Target, the copper-sensing transcriptional repressor CsoR from Gluconobacter: MAHHYPEIEKRLRQACGHLAGILAMMEDRQDCQQLVQQLQAVEGSIHKAKRLLIEEHVGHCILESLSHGDMDSEEAREKIASLVKYL

Starting antibody Fv, heavy chain (HC) and light chain (LC): VH: QVQLVESGPALVKPTQTLTLTCSFSGFSLSNPSFQASWIRQPPGKALEWLALIRVGDIKYYSSSLKTRLTISKDTSKSQVVLTMTNMDPVDTATYYCARLERNLPLGSSQFDLWGRGTLVTVSS VL: QPVLTQPPSASGTPGQRVTISCSGSSSDFALVPTSWYQQVPGTAPKLLIYGDDDRPSGVPDRFSGSKSATSASLAISGLQSEDEADYYCAALFFFSDTTYVFGGGTKLTVL

Folding the sequences together gives this model.
Amino acid sequence: MAHHYPEIEKRLRQACGHLAGILAMMEDRQDCQQLVQQLQAVEGSIHKAKRLLIEEHVGHCILESLSHGDMDSEEAREKIASLVKYL
Amino acid sequence: QVQLVESGPALVKPTQTLTLTCSFSGFSLSNPSFQASWIRQPPGKALEWLALIRVGDIKYYSSSLKTRLTISKDTSKSQVVLTMTNMDPVDTATYYCARLERNLPLGSSQFDLWGRGTLVTVSS
Amino acid sequence: QPVLTQPPSASGTPGQRVTISCSGSSSDFALVPTSWYQQVPGTAPKLLIYGDDDRPSGVPDRFSGSKSATSASLAISGLQSEDEADYYCAALFFFSDTTYVFGGGTKLTVL
């Protein structure tokens, strides 16, 4: 099911630019501790994007398909369980 | 408060070399976040980015103009300098210097501070 | 080099909402944040929007930005006569060569 995720797209765009900024810091030979701190921040941003994607998929795609009869409750429960392992 | 002031205005003959200086006050060019550019605007026309310099002396140039451009900085004088060779009447424009601010978490880079601009006229 | 395309002009009446579009020629446009600049004639440009939709301090909230994979948009609600200016979208591209690109600009007229 195709679904548009504009908030997730924005977060991923920000992470791309953040990584580009870290590469620029490396070219400028900036302090290793600052580089590690920025890498940790990018990891957090990607994790937030992943969590939001899982939440949107459950809310929009799985629950909507269940309500329209395109998916039964057992199939929906299995799909939700398969996603939770990434949290 | 940070201020940027371009040298000039200037009148240049065709084929001559233009040299522009941007003086920074209130901000150290040794700052790890330092980035600056030159941007020009011909009368009645769009903004055109020319060059960027960073704290590590890393430099980037407009691909169409790179053979004519040199950007440099003098940290002790708080100055950024643009040199543009082989000037032509089509190069007549207002030239701006601007600070590029990088927002790492947003992944964005933007010119948050601009000089007043300086008119460069290339007369035939 | 990437190109950012804007309509050359836009117009509106006071109190209305106007949008100005910006489309990128490169697929990399989807991966970079967009900024917007306001230039009142005879003055230097001023940063209006950065990071797709953030406003610097002092910019009224009637200015807003949005971004999709292929386009960016500046919206001005509650249009005022002082909004008559040139508006530029711009972005830093960094995947092939590092280059900063401005759009062609949009002249906004307040009728």

The site is a largely helical surface, running from basic K10 and R13, past G17, A20 and G21, to acidic E27 and D28. The LC meets the basic end, HC CDR2 meets the acidic end, and the two CDR3 loops cover the middle, with HC L104 against H18, G21, M25 and Q38. Numbering is sequential along each chain, and residues without an HC or LC label belong to the target.

All structures and binding changes come from computer prediction, with nothing measured at the bench. Each step alters the parent, the best design up to that point.

## Step 1: LC position 31

LC L31M raises computed binding sharply. The leucine in CDR1 only grazes R13 and C16, whereas methionine rests against C16. Its longer, flexible side chain probably reaches a surface that branched leucine cannot. This variant becomes the parent.

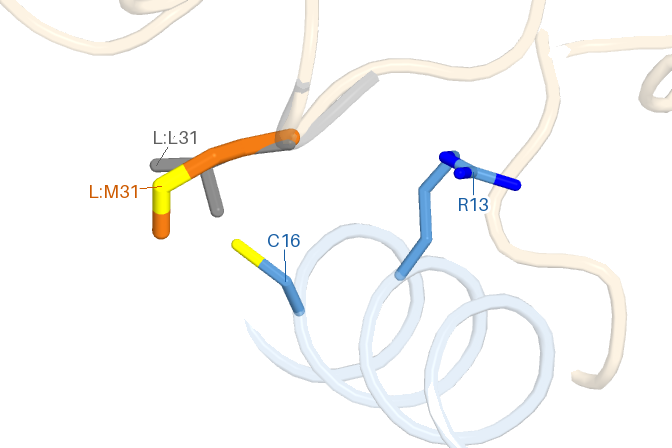
LC L31M beside R13 and C16, with the old side chain gray, the new one orange and target residues blue. Each close-up shows one of several predicted models, with close polar atoms joined by dashes; the text counts only contacts that most of the models share.

## Step 2: LC position 53

With LC D53L, the design is expected to be a much weaker binder. The aspartate in CDR2 forms a salt bridge with K10, which leucine scarcely reaches. LC K67 also loses contact with R13, and LC F95 with C16. A hydrophobic group seems a poor neighbor for this lysine, and the swap is dropped.

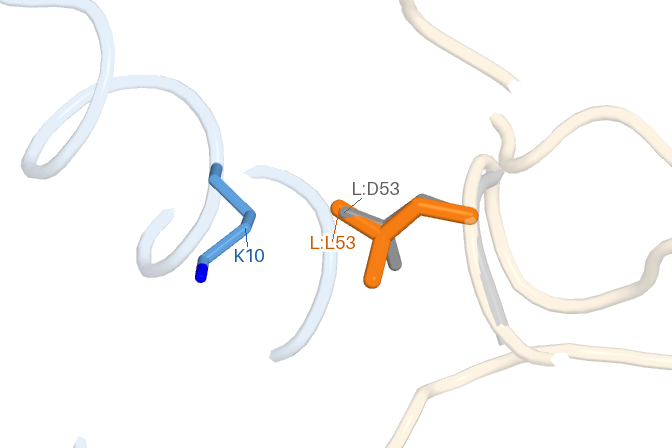
LC D53L and target K10.

## Step 3: HC positions 54 and 60

HC R54H/Y60R makes binding far less likely, by the model. In the parent, HC R54 lies against A24 and pairs with both E27 and D28, while HC Y60 hydrogen-bonds to E27. The variant cannot be placed reliably. Shorter, mostly neutral histidine is unlikely to keep both salt bridges, though either swap could be responsible. The parent stays.

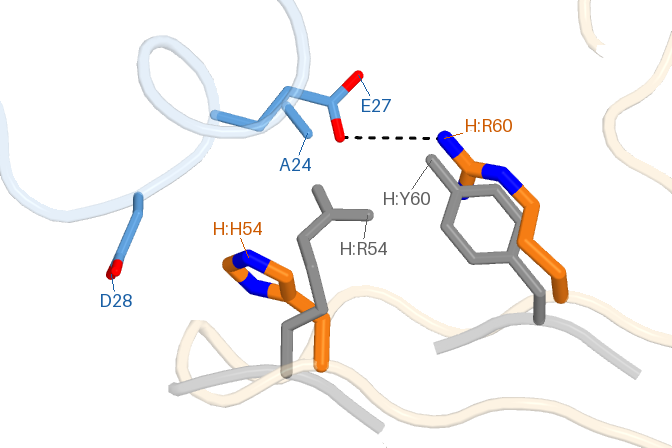
HC R54H/Y60R near A24, E27 and D28.

## Step 4: HC position 102, LC position 94

Computed binding falls steeply with HC R102N/LC F94Y. Both positions lie in CDR3 loops over the middle of the site, HC R102 on G21 and LC F94 on C16, G17 and A20. No dependable complex emerges, so contacts cannot assign the loss to either swap. Neither is kept.

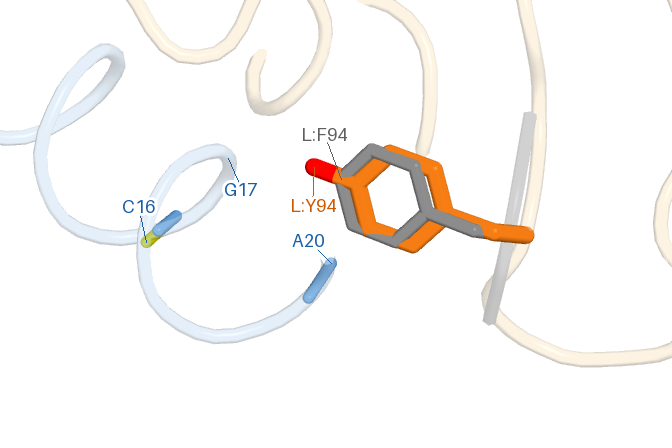
LC F94Y with C16, G17 and A20.

## Step 5: HC positions 56 and 104

HC G56S/L104F is expected to be a stronger binder. HC G56 offers D28 only a backbone hydrogen bond, while serine both hydrogen-bonds to it and packs against it. Phenylalanine covers the same four residues as HC L104, presumably with a broader face, although the backbone bond to H18 is absent here. The HC Y60 bond to E27 and LC F95 contact with C16 also lapse. The swaps cannot be credited separately, and both enter the parent.

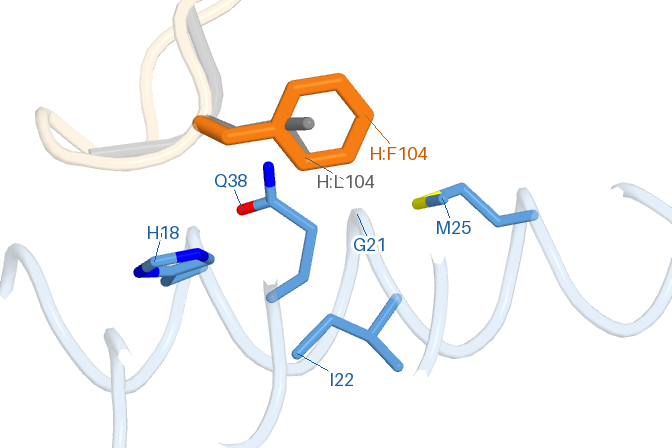
HC L104F among H18, G21, I22, M25 and Q38.

## Step 6: HC position 56, LC position 53

HC S56F/LC D53Y lowers computed binding greatly. The new rings still touch D28 and K10, respectively, but the hydrogen bond and salt bridge to those residues are gone. HC I58 leaves E27 as HC Y60 regains it. Packing appears a poor substitute for polar pairing at one or both ends of the site. The pair is discarded.

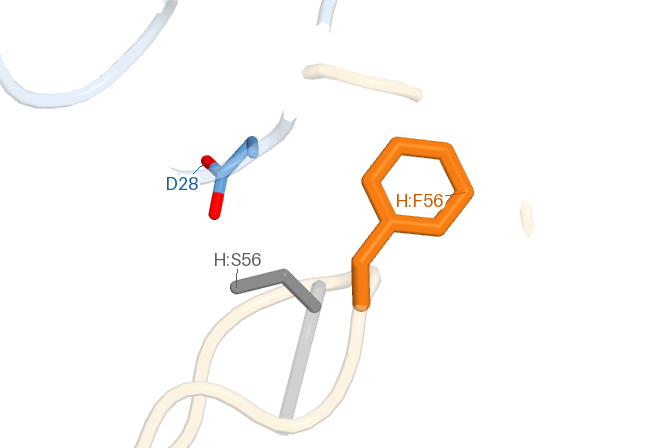
HC S56F beside D28.

## Step 7: HC position 106, LC position 52

By the model, HC L106W/LC D52K is much less likely to bind. In the parent, HC L106 only brushes Q14, and LC D52 forms a salt bridge with R13. The variant has no trustworthy placement. Lysine would face a like charge, a plausible cause, but the bulky tryptophan may also contribute. The parent is retained.

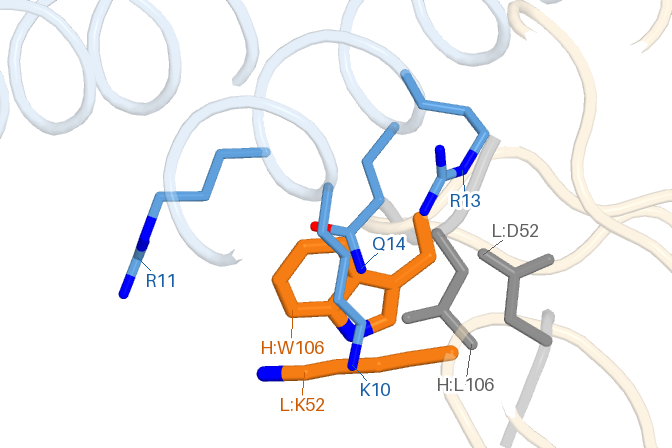
LC D52K/HC L106W laid onto the parent's pose, with K10, R11, R13 and Q14.

## Step 8: HC position 102, LC position 33

A much weaker binder is expected from HC R102N/LC P33E. The swaps remove an arginine lying on G21 and a proline lying on R13, and the resulting complex is too uncertain to interpret. Glutamate could in principle pair with R13, but losing proline may loosen LC CDR1. Neither swap is adopted.

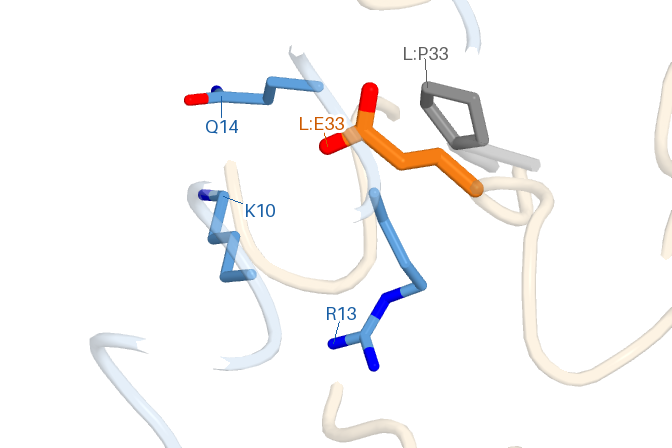
LC P33E near K10, R13 and Q14.

## Step 9: LC positions 53 and 94

LC D53Q/F94W leaves computed binding about level. Glutamine gives up the K10 salt bridge, tryptophan keeps G17 and A20 but not C16, and LC P33 slips off R13. Unless the tryptophan compensates, the salt bridge is dispensable when a polar residue takes over. The parent is unchanged.

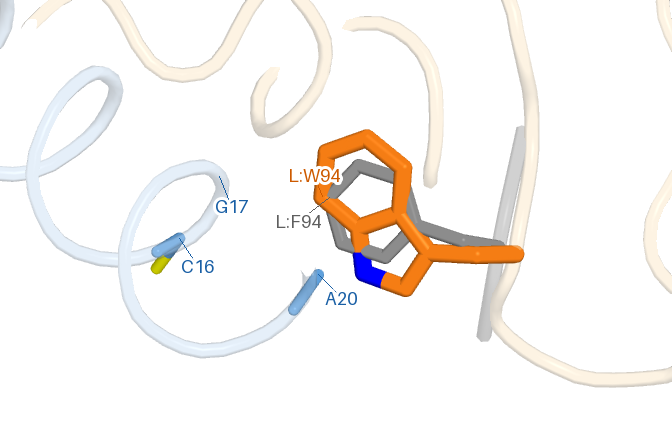
LC F94W against C16, G17 and A20.

## Step 10: HC position 104

Computed binding goes down with HC F104I. Isoleucine holds G21, M25 and Q38 but loses H18. LC P33 also leaves R13, while HC R54 gains a hydrogen bond to the A24 backbone. This single swap suggests that the ring spans the patch better than a compact, branched side chain. Phenylalanine stays.

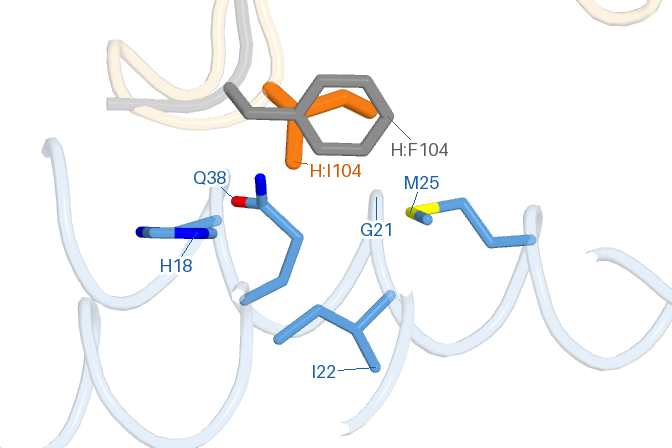
HC F104I with H18, G21, I22, M25 and Q38.

## Step 11: HC position 105, LC position 94

HC P105S/LC F94Y is more likely to bind, by the model. Serine, like the proline before it, only skims Q14 and H18. Tyrosine keeps the ring on G17 and A20 and adds a hydrogen bond to the G17 backbone, although the C16 contact goes and LC P33 and LC K67 withdraw from R13. The new bond may explain the gain, but so may a more flexible HC CDR3. Both swaps are carried forward, and their success casts suspicion on HC R102N in step 4.

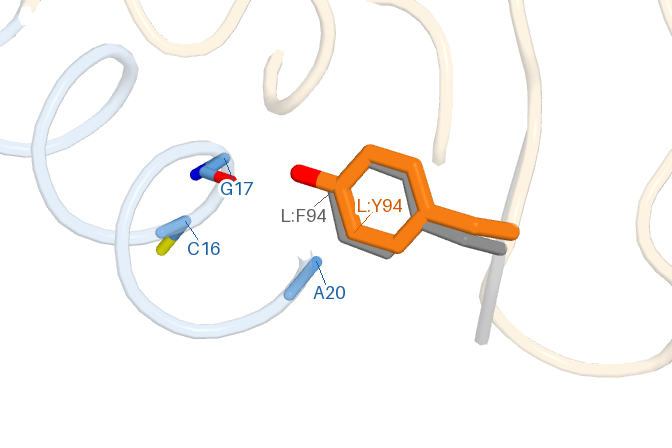
LC F94Y alongside C16, G17 and A20.

## Step 12: HC positions 102 and 105

HC R102T/S105K is expected to be a weaker binder. Threonine lets go of G21, and lysine comes no closer to Q14 or H18 than serine does. HC R54 loses its salt bridge with E27, which HC Y60 now hydrogen-bonds. Threonine is probably too short here, though it is not tested alone. The variant is set aside.

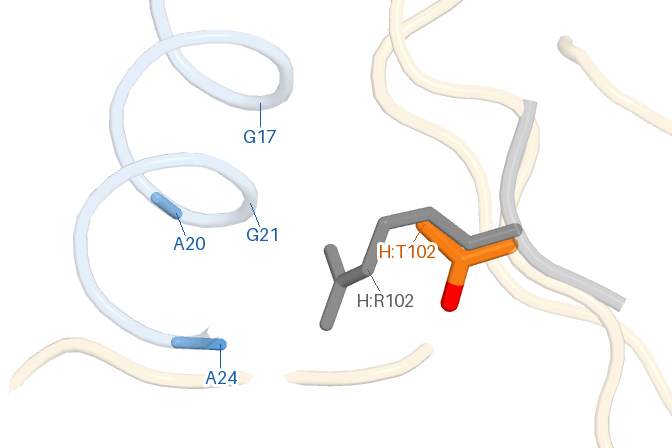
HC R102T near G17, A20, G21 and A24.

## Step 13: HC position 106, LC position 33

With HC L106F/LC P33D, computed binding drops a long way. Old and new residues alike make only glancing contact, with Q14 and R13 respectively, and LC K67 moves back against R13. These small contact changes do not explain so large a loss. The parent stands.

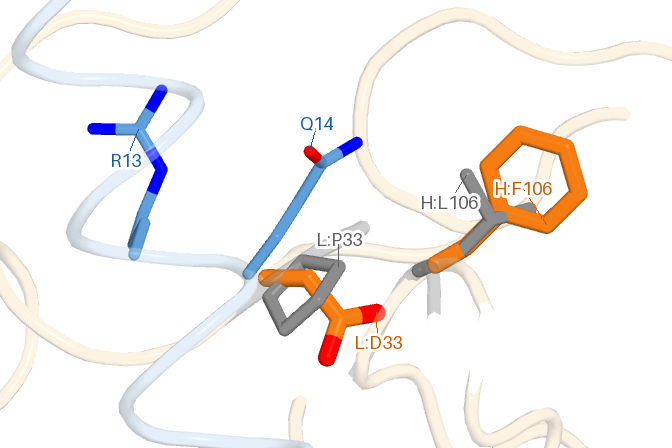
HC L106F/LC P33D with R13 and Q14.

## Step 14: HC position 32, LC position 52

The model finds HC P32T/LC D52A far less likely to bind. Threonine trades a backbone hydrogen bond to Q30 for packing there and a hydrogen bond to D28. Alanine touches K10 but cannot pair with R13, and LC D53 loses K10 as well. The loss of both LC salt bridges is the likelier cause, and the pair is rejected.

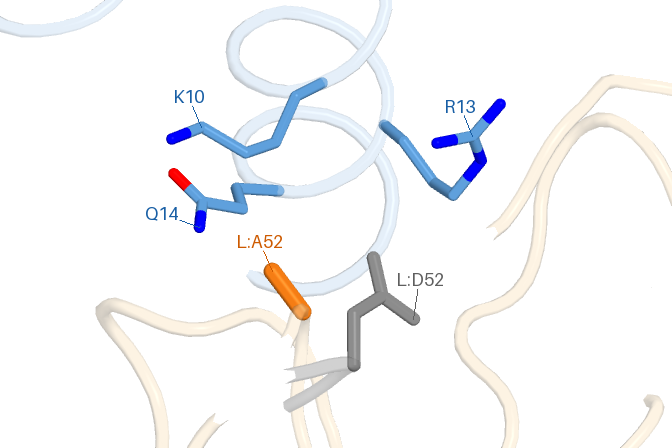
LC D52A near K10, R13 and Q14.

## Step 15: HC position 104, LC position 94

HC F104E/LC Y94D cuts computed binding heavily. Glutamate keeps only Q38, losing G21, M25 and both packing and a backbone bond at H18. Aspartate loses G17 and hardly reaches A20. HC R102 picks up a bond to the G17 backbone and LC K67 touches R13, but acids seem ill suited to the largely nonpolar center. Both rings remain in the parent.

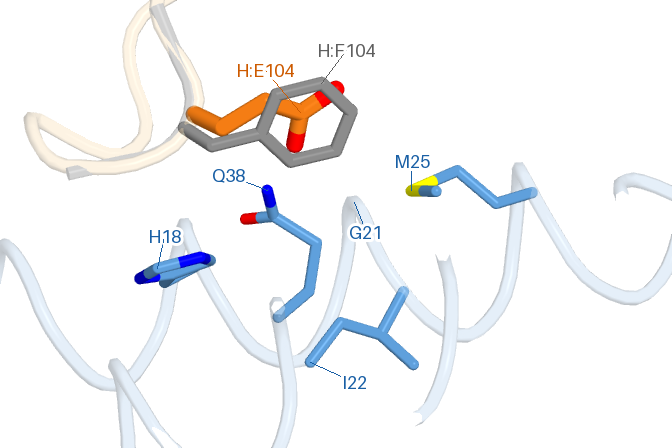
HC F104E among H18, G21, I22, M25 and Q38.

## Step 16: HC position 103

HC N103I makes no appreciable difference to computed binding. Neither residue makes lasting contact with the target, which probably explains the tolerance. Asparagine is kept.

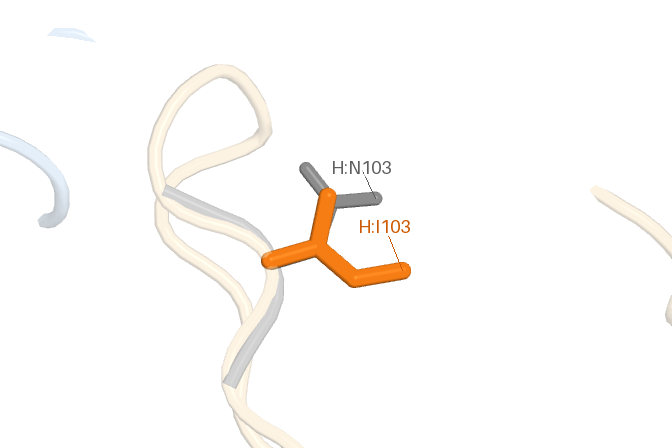
HC N103I, with no target residue near enough to draw.

## Step 17: HC position 102, LC position 94

Binding becomes less likely, by the model, with HC R102H/LC Y94N. Histidine still lies on G21, but asparagine loses the packing and hydrogen bond at G17 and only grazes A20. HC R54 again yields E27 to HC Y60, and LC K67 touches R13. The missing ring is a plausible cause, though histidine may share the blame. Neither swap is retained.

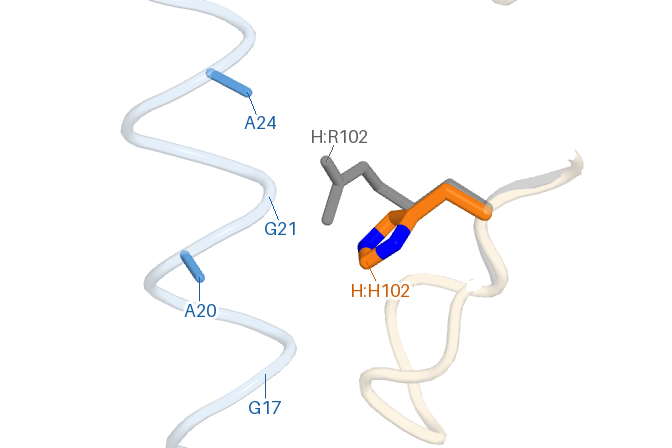
HC R102H with G17, A20, G21 and A24.

## Step 18: HC position 106, LC position 33

HC L106N/LC P33E is expected to be a far weaker binder. Contact increases locally, with asparagine on Q14 and glutamate on R13 and Q14, and LC K67 also meets R13. However, no new salt bridge forms, and LC A30 loses its backbone hydrogen bond to R13. Proline may be needed to shape that loop, though it is never replaced alone. The parent holds.

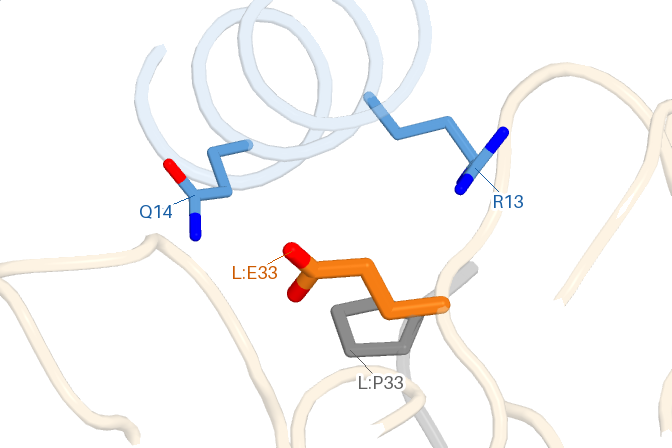
LC P33E beside R13 and Q14.

## Best design

The best design is that of step 11, combining HC G56S/L104F/P105S with LC L31M/F94Y. Its computed binding is far above that of the start, and its interface is predicted with moderate confidence.

Final sequence: VH: QVQLVESGPALVKPTQTLTLTCSFSGFSLSNPSFQASWIRQPPGKALEWLALIRVSDIKYYSSSLKTRLTISKDTSKSQVVLTMTNMDPVDTATYYCARLERNFSLGSSQFDLWGRGTLVTVSS VL: QPVLTQPPSASGTPGQRVTISCSGSSSDFAMVPTSWYQQVPGTAPKLLIYGDDDRPSGVPDRFSGSKSATSASLAISGLQSEDEADYYCAALFYFSDTTYVFGGGTKLTVL

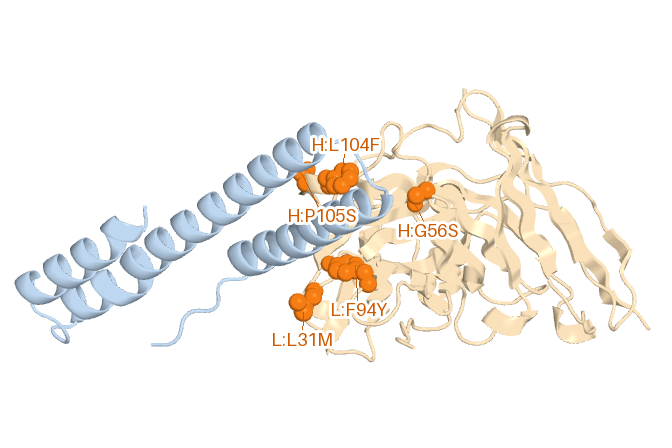
The final complex, target pale blue and binder pale orange, with side chains that differ from the start as orange spheres.

## What the target wants

At the center, the predictions favor aromatic rings: HC F104 across H18, G21, M25 and Q38, and LC Y94 over G17 and A20, bonded to the G17 backbone. HC R102 covers G21, and every variant with a shorter residue there fares worse, though each carries a second swap. Methionine is favored over leucine at LC 31, the clearest single gain, even though C16 is not among the main contacts in the final model.

At the ends, the predictions favor complementary charge and hydrogen bonding. HC R54 pairs with E27 and D28, HC S56 bonds to D28, LC D52 pairs with R13, and LC D53 with K10, where a neutral polar residue may suffice. The backbones of HC P32 and LC A30 hold Q30 and R13.

The predictions argue against hydrophobic residues at LC 53 and, from paired swaps only, against removing the LC 52 acid, replacing LC P33 with an acid, or exchanging the central rings for small polar or acidic side chains.